Biochemist: The target is a DUF721 domain-containing protein, with the sequence: MSQPKEIRDVLQRVLPGLKPPRGRAIERLQTAWREITTGKAAGQSRVKKLKQGVLIVEVDSAPMMHHLSEKDKECLLEELRGKVADVYIKEIRTRLARE

The starting minibinder is: GEEEFQKLVKEVVDYILENPEEFLKKKGRDKIFDLLDEIAPKLDEDGEDRVNVLYGALDAIQEEIKKKLKKKKKQ

A model of the two together, with the target as the first chain:
């Protein structure tokens, strides 16, 4: 009952059956983002990149960036997970858009 | 595409099993993630989407194994 045997069993059971997300994940996330950010944040932010589960969102101005609190990001993350359940998202990170 | 992804999966499994204790550490897992980032664009057009599934699965597997090892220690 060694640690390597148990790790092998889990890896060999789970990994071969993995399926990629349907369609292009970034495009699906961009669409979902637009749907959930209606209102004051609409049109001032967009999904840019997904890296190792970190979703990079560009925001058009520093005041809008300050408006998106950590609590707001947690709520949006849960909404994204509900809309695009087959894509791994760990957290949302915001950055100012480049002109 | 799919055949190359399954070869990558097998390589990841073999890599982890060479040093399983490192996989259970955050740093060791992050190293695997960084390697996958380098490989993803070389797989095909959808390579980033394919490895995204691996990031999620590896995080979940790491948690499952840690749980099982703690349970055995209590016994």
């Amino acid at each position: 009952m060694s640690q390597p045997k148990e790790i092998r069993d889990v890896l060999q059971r789970v990994l071969p059956g993995l399926k990629p997300p349907r369609g292009r994940a970034i495009e699906r996330l961009q669409t979902a983002w637009r749907e959930i950010t209606t209102g004051k944040a609409a049109g001032q932010s967009r999904v840019k990149k997904l890296k190792q589960g970190v979703l990079i969102v560009e925001v058009d101005s520093a005041p809008m960036m300050h408006h998106l609190s950590e609590k707001d990001k947690e709520c949006l993350l849960e909404e994204l997970r509900g809309k695009v359940a087959d894509v791994y998202i760990k957290e949302i990170r915001t950055r100012l858009a480049r002109e | 595409g799919e055949e190359e992804f399954q070869k990558l999966v097998k390589e990841v499994v073999d890599y982890i099993l060479e040093n399983p204790e490192e996989f259970l550490k955050k740093k060791g897992r992050d190293k695997i993630f960084d390697l996958l980032d380098e490989i993803a664009p070389k797989l095909d057009e959808d390579g980033e989407d394919r490895v995204n599934v691996l990031y999620g699965a590896l995080d979940a597997i790491q948690e499952e194994i840690k749980k099982k090892l703690k349970k055995k220690k209590k016994q």

Nothing here is measured; structures and outcomes alike are computed predictions.

What does L17D/N52I do to the binder in the first trial?

Structural biologist: Binder L17 rests against target I7, R8 and L11, while binder N52 lies against target Y88 and hydrogen-bonds to its backbone. The pair is predicted to be very harmful, so the starting sequence remains the working design. No reliable binding pose emerges. Burying a charge or losing the backbone bond could each be responsible.

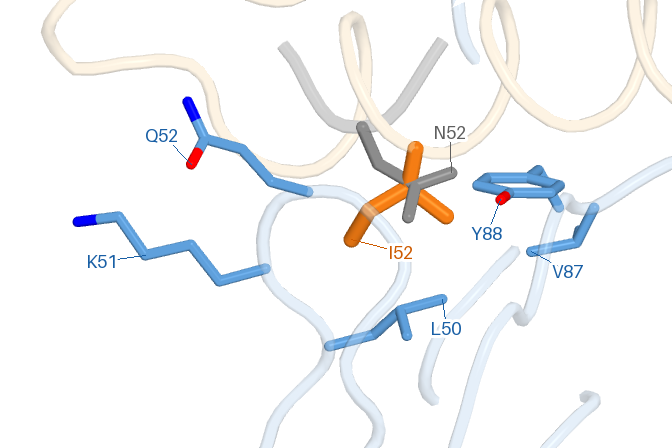
Binder N52I near target L50, Q52 and Y88, with the old side chain gray, the new one orange and target residues blue. In every panel, a dashed line is a polar contact in that particular model; the text follows the consensus of the predictions, so the two can differ.

Biochemist: What about L54M, in the binder's fourth helix?

Structural biologist: L54 contacts target L18. The substitution is predicted to be harmless, but offers no gain and is not kept. Methionine only grazes target L15 and L18. The binder's first helix gains contacts while the far end of its fourth loses some, which may balance out.

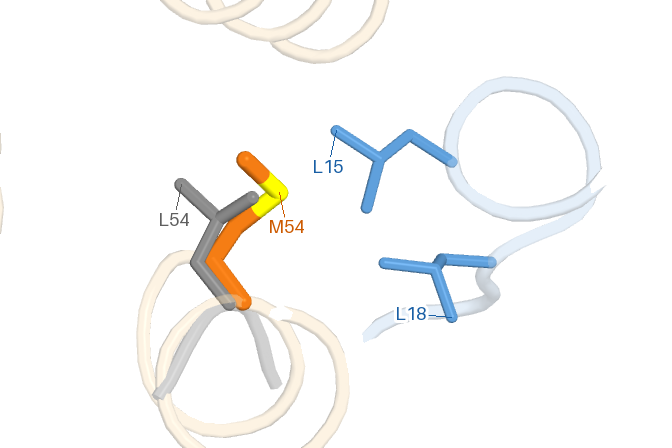
Binder L54M beside target L15 and L18.

Biochemist: And D49N/K72Y, which removes two charges?

Structural biologist: Binder D49 hydrogen-bonds to the backbone of target A25, and binder K72 forms a salt bridge with target E6. The prediction is a harmless change, and the working design stays. Asparagine bonds to the target backbone at P21, G23 and A25, probably filling aspartate's role, while the tyrosine just brushes target M1.

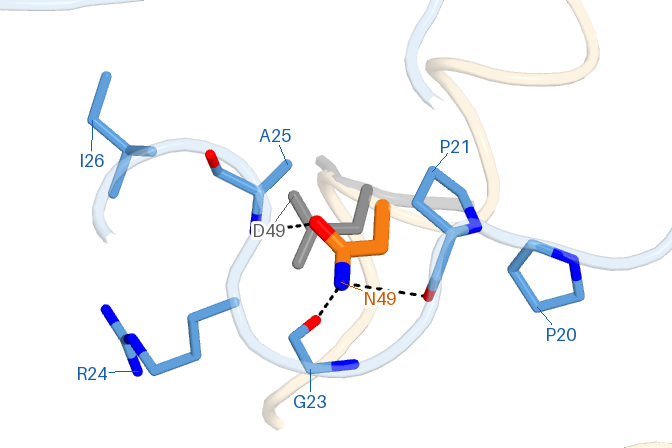
Binder D49N with target P21, G23, R24 and A25.

Biochemist: How does an aromatic ring fare, with L54F?

Structural biologist: Again the leucine starts against target L18. This is predicted to be harmless and is not carried forward. Phenylalanine keeps that contact, and binder F5 also reaches target L18. The position seems to accept several sizeable hydrophobic side chains.

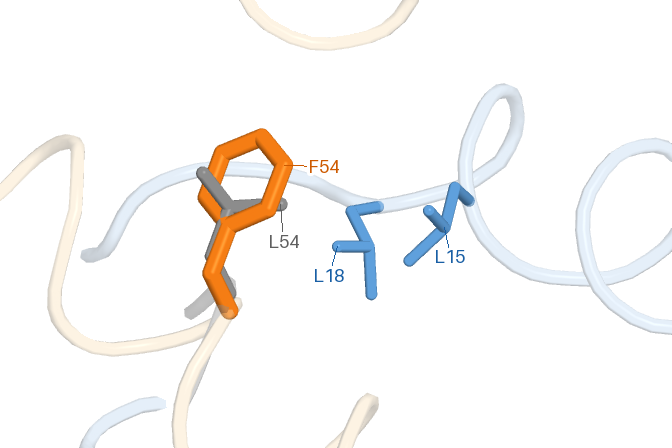
Binder L54F beside target L15 and L18.

Biochemist: What happens with D59I/K72Y?

Structural biologist: Binder D59 hydrogen-bonds to target Y88, and binder K72 pairs with target E6. Replacing both is predicted to be harmless, leaving the working design as it is. Isoleucine leans on target Y88, and the new tyrosine finds no lasting partner. Nonpolar contact with the ring may compensate for the lost hydrogen bond.

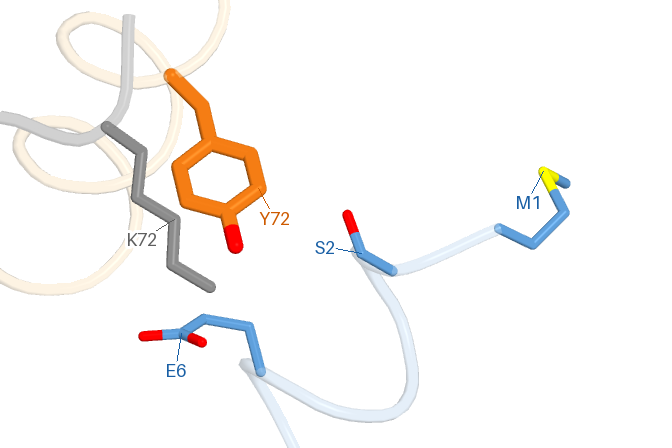
Binder K72Y near target M1, S2 and E6.

Biochemist: What of V53Q/Y55F?

Structural biologist: Binder V53 sits against L18, P20 and P21 in a target loop, and binder Y55 against target Q52 and Y88. This pair is predicted to be helpful and enters the working design. Glutamine hydrogen-bonds to the backbone of target K19, and phenylalanine keeps tyrosine's partners. Binder F5, E45 and R50 also gain contacts along the loop. Loops often leave backbone groups unpaired, so an amide plausibly suits this spot, though this trial cannot separate the two substitutions.

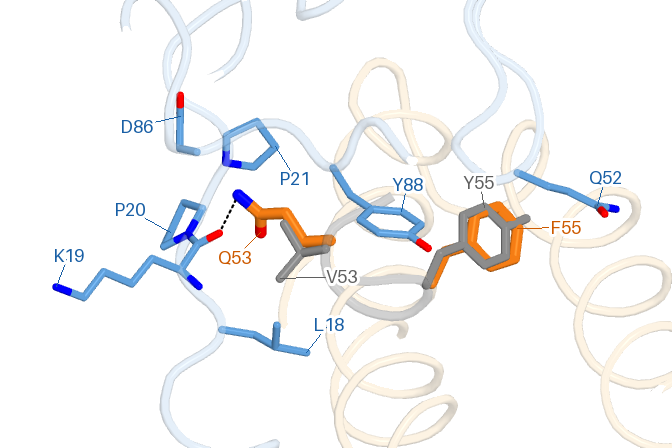
Binder V53Q/Y55F with target L18 through P21, Q52 and Y88.

Biochemist: On that background, what does D46N/D49K do?

Structural biologist: D46, in a binder loop, and D49 both form salt bridges with target R24. D49 also touches target P21 and bonds to the A25 backbone. The change is predicted to be severely harmful and is dropped. Neither new residue holds a steady contact, the binder shifts, and its first helix loses contacts with target R8, L11 and L18. A likely cause is trading two negative charges for a positive one beside an arginine, along with losing the backbone bond.

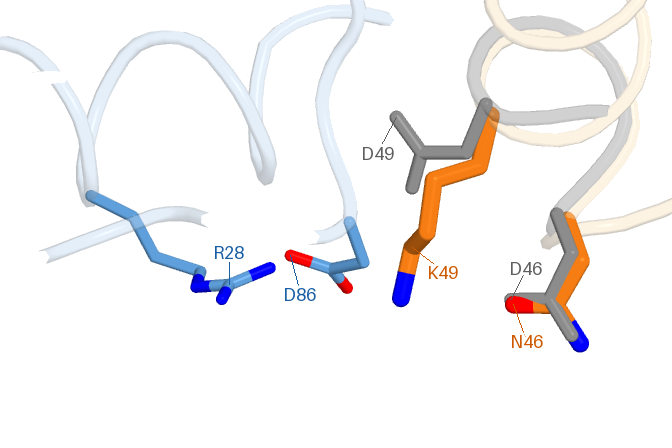
Binder D46N/D49K near target R28 and D86, with the old binder overlaid on the new pose.

Biochemist: And two tyrosines, N52Y/G56Y?

Structural biologist: Binder N52 holds the backbone of target Y88, a residue that binder G56 only skims. Together they are predicted to be very harmful, and neither is kept. The binder can no longer be placed with confidence. There may be no room for large rings where the helix approaches the target so closely.

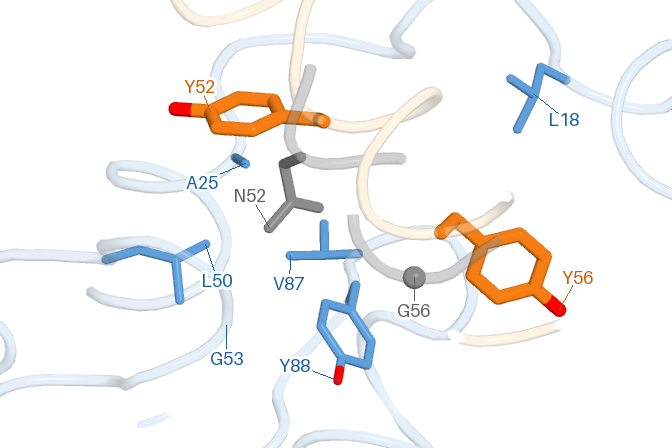
Binder N52Y/G56Y overlaid on the earlier pose, near target L18, L50, V87 and Y88.

Biochemist: How about D49F/A57V?

Structural biologist: Binder D49 engages target P21, R24 and A25, while binder A57 lightly touches target V14, L15 and L18. The pair is predicted to be harmful and is set aside. Phenylalanine lies against target P20, P21 and D86, and valine against target V14, but the pose moves and contacts with target I7, R8 and L11 are lost. The added hydrophobic surface apparently cannot make up for the lost polar bonds and altered fit.

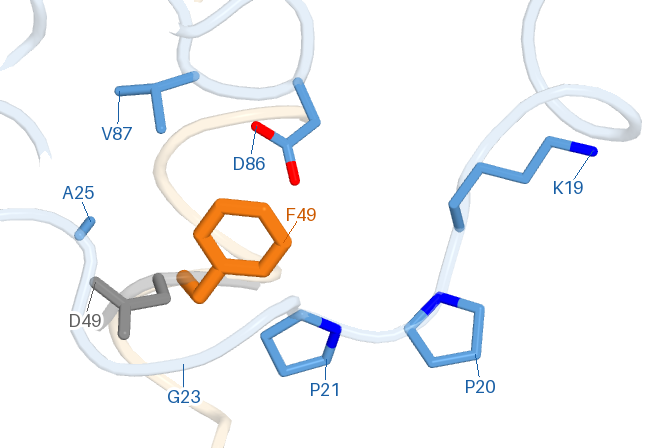
Binder D49F among target P20, P21, A25 and D86.

Biochemist: What does F33Y do in the binder's third helix?

Structural biologist: F33 lies against target Q52. Adding the hydroxyl is predicted to be harmless, and phenylalanine stays. Tyrosine makes the same contact, which suggests that the shared ring does the work.

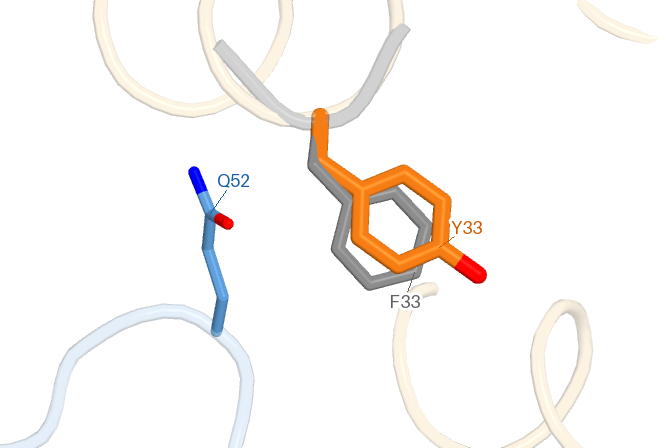
Binder F33Y beside target Q52.

Biochemist: And D46I/N52F?

Structural biologist: Binder D46 pairs with target R24, and binder N52 bonds to the backbone of target Y88. This trial is predicted to be strongly harmful, so the working design is unchanged. There is no trustworthy pose to inspect. Replacing N52 is the common thread with the earlier losses of pose, although it never changes alone.

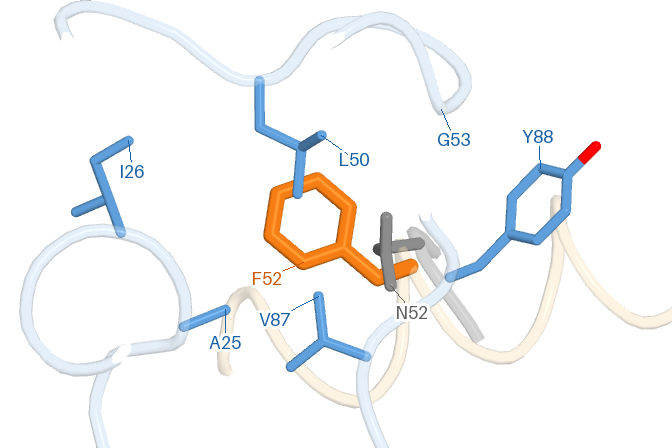
Binder N52F overlaid on the earlier pose, among target A25, L50, V87 and Y88.

Biochemist: What if F55Y restores the original tyrosine?

Structural biologist: Binder F55 contacts target Q52 and Y88. The reversal is predicted to be harmless, and F55 is retained. Tyrosine meets the same two residues. Since the hydroxyl makes little difference, the earlier gain probably comes from V53Q.

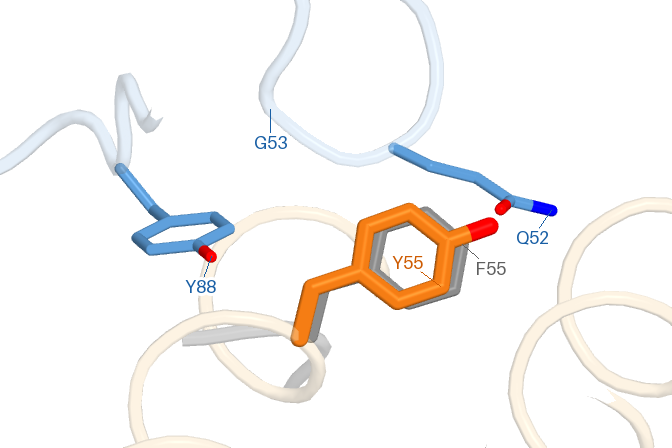
Binder F55Y with target Q52, G53 and Y88.

Biochemist: What does D46A do by itself?

Structural biologist: It removes the salt bridge from binder D46 to target R24. That is predicted to be helpful, and A46 joins the working design. Alanine has no steady target contact here, but binder R50 gains a hydrogen bond to the backbone of target K19, and binder D49 still pairs with target R24. The contacts do not fully explain the gain; perhaps the binder loop settles better. It also suggests that losing this bridge is not what damages the earlier pairs involving position 46.

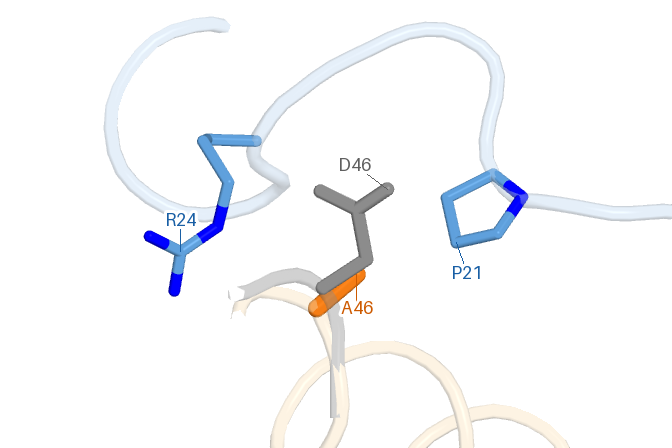
Binder D46A near target P21 and R24.

Biochemist: How does N52S/Q53M turn out?

Structural biologist: Both binder amides bond to the target backbone, N52 at Y88 and Q53 at K19. Replacing them is predicted to be very harmful, and both stay. No dependable pose is found. Serine is probably too short to stand in for asparagine, and methionine lacks glutamine's amide, so crowding at 52 is unlikely to explain every loss of pose.

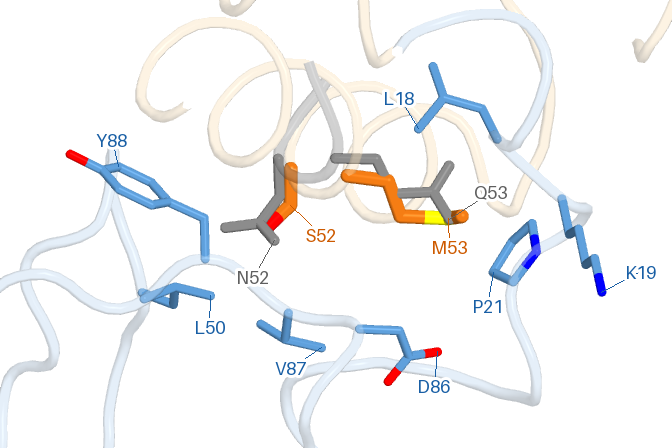
Binder N52S/Q53M with target L18, K19, V87 and Y88.

Biochemist: And K68I, toward the end of the fourth helix?

Structural biologist: Binder K68 now forms a salt bridge with target E6. Isoleucine is predicted to be harmless, and this variant is not adopted. It nestles against target E6 and I7, while binder Q6 and V9 lose touch with target P16. The gains and losses may roughly cancel.

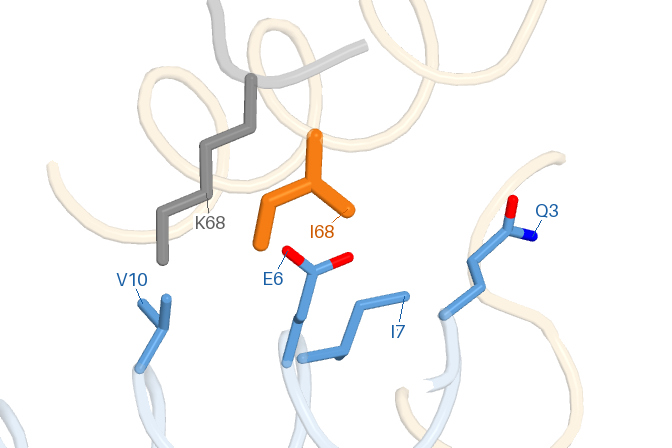
Binder K68I near target Q3, E6, I7 and V10, with the old binder overlaid on the new pose.

Biochemist: What about D49Y/E64D?

Structural biologist: Binder D49 pairs with target R24 and bonds to the A25 backbone, and binder E64 pairs with target R13. The combination is predicted to be highly harmful and is discarded. Tyrosine touches target P21, R24 and A25 without either polar interaction, and the shorter D64 has no steady partner. Binder R50 also lets go of the target loop. Either substitution could contribute, but every variant with a large residue at 49 fares poorly.

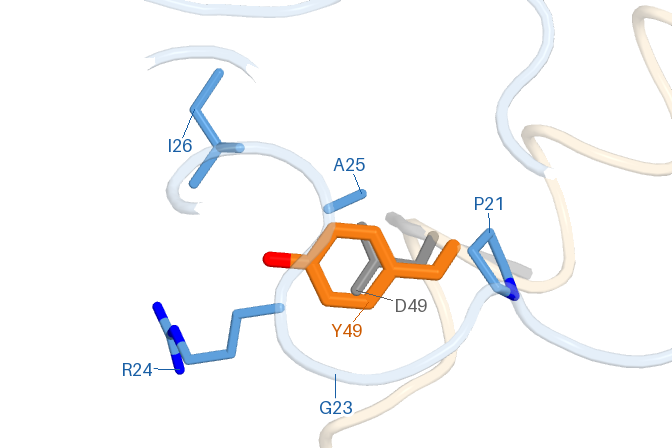
Binder D49Y against target P21, R24 and A25.

Biochemist: What comes of F33D/D37E?

Structural biologist: Binder F33 and D37 both lie against target Q52. D37 also hydrogen-bonds to it and forms a salt bridge with target K51. These substitutions are predicted to be harmful and are not kept. Glutamate preserves both polar interactions, but D33 hardly reaches target Q52, and binder D34 loses its bond to that residue. Loss of the ring is the likelier cause, though it is not isolated.

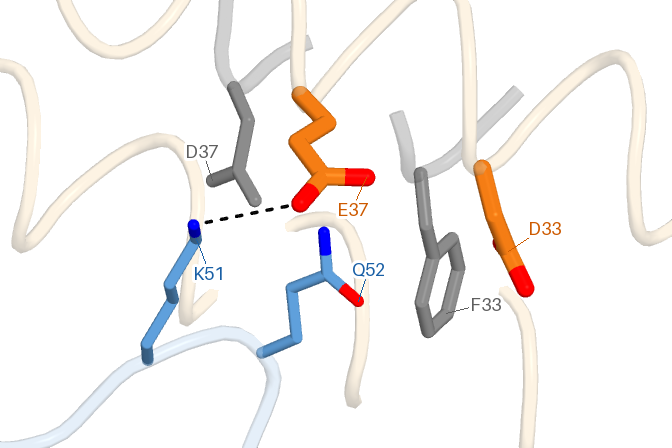
Binder F33D/D37E beside target K51 and Q52.

Biochemist: And V13A/K68I?

Structural biologist: V13, in the binder's first helix, contacts target L11, and binder K68 pairs with target E6. The pair is predicted to be helpful, and both are carried forward. Alanine only brushes target L11 and L15, while isoleucine sits against target E6 and I7. Binder P20 regains target I7, and binder K72 meets target Q3. Since K68I alone is neutral, the gain appears to need V13A, by itself or in combination. A smaller side chain may let the helices settle, but the contacts do not establish that.

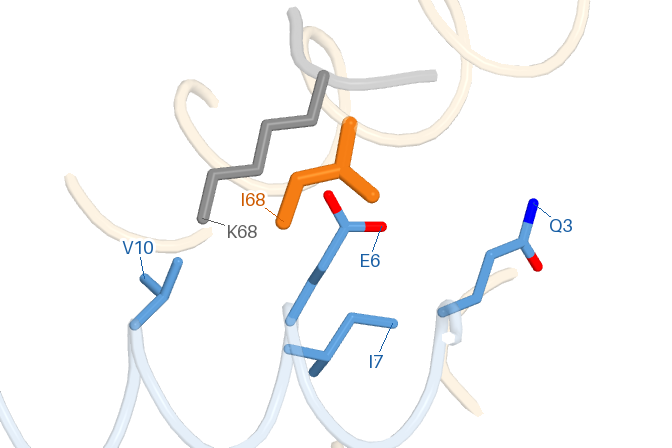
Binder K68I with target Q3, E6, I7 and V10, the old binder superimposed on the new pose.

Biochemist: Which design is best overall?

Structural biologist: The one carrying V13A/D46A/V53Q/Y55F/K68I. It is predicted to be far better than the start, with a confidently modelled interface. Its sequence is: GEEEFQKLVKEVADYILENPEEFLKKKGRDKIFDLLDEIAPKLDEAGEDRVNQLFGALDAIQEEIKKILKKKKKQ

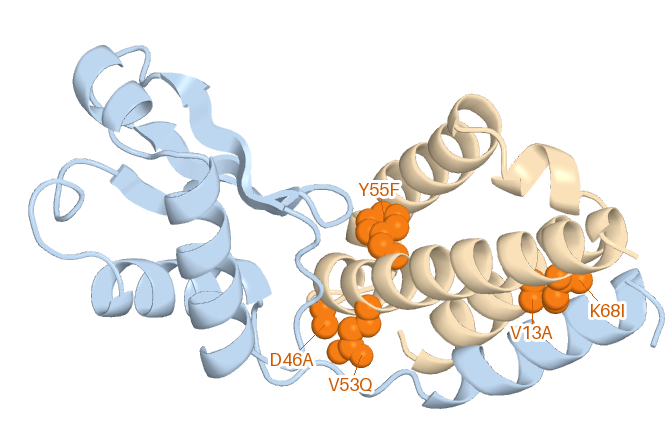
The final complex, with the target pale blue, the binder pale orange and side chains that differ from the start as orange spheres.

Biochemist: So what does this target want from a binder?

Structural biologist: The predictions favor polar side chains that hydrogen-bond to the backbone of its loops. That means asparagine at binder position 52 for target Y88, glutamine at 53 for target K19, and aspartate or asparagine at 49 for target A25. They also favor a hydrophobic face, including binder V9, I16, L17, I61, I65 and I68, over target I7, V10, L11, V14 and L15. Around target Q52, they favor aromatic rings at binder 33 and 55, with an acid at 37 that also reaches target K51. Alanine suits binder position 46 and, alongside I68, position 13. Binder positions 54, 59 and 72 tolerate the substitutions tried.

The predictions argue against replacing binder N52 or putting a bulky or positive residue at 49. Aspartate at binder 17, 33 or 64 is suspect too. All of these warnings come from paired substitutions, so the case is strongest at 52 and 49, where the pattern repeats.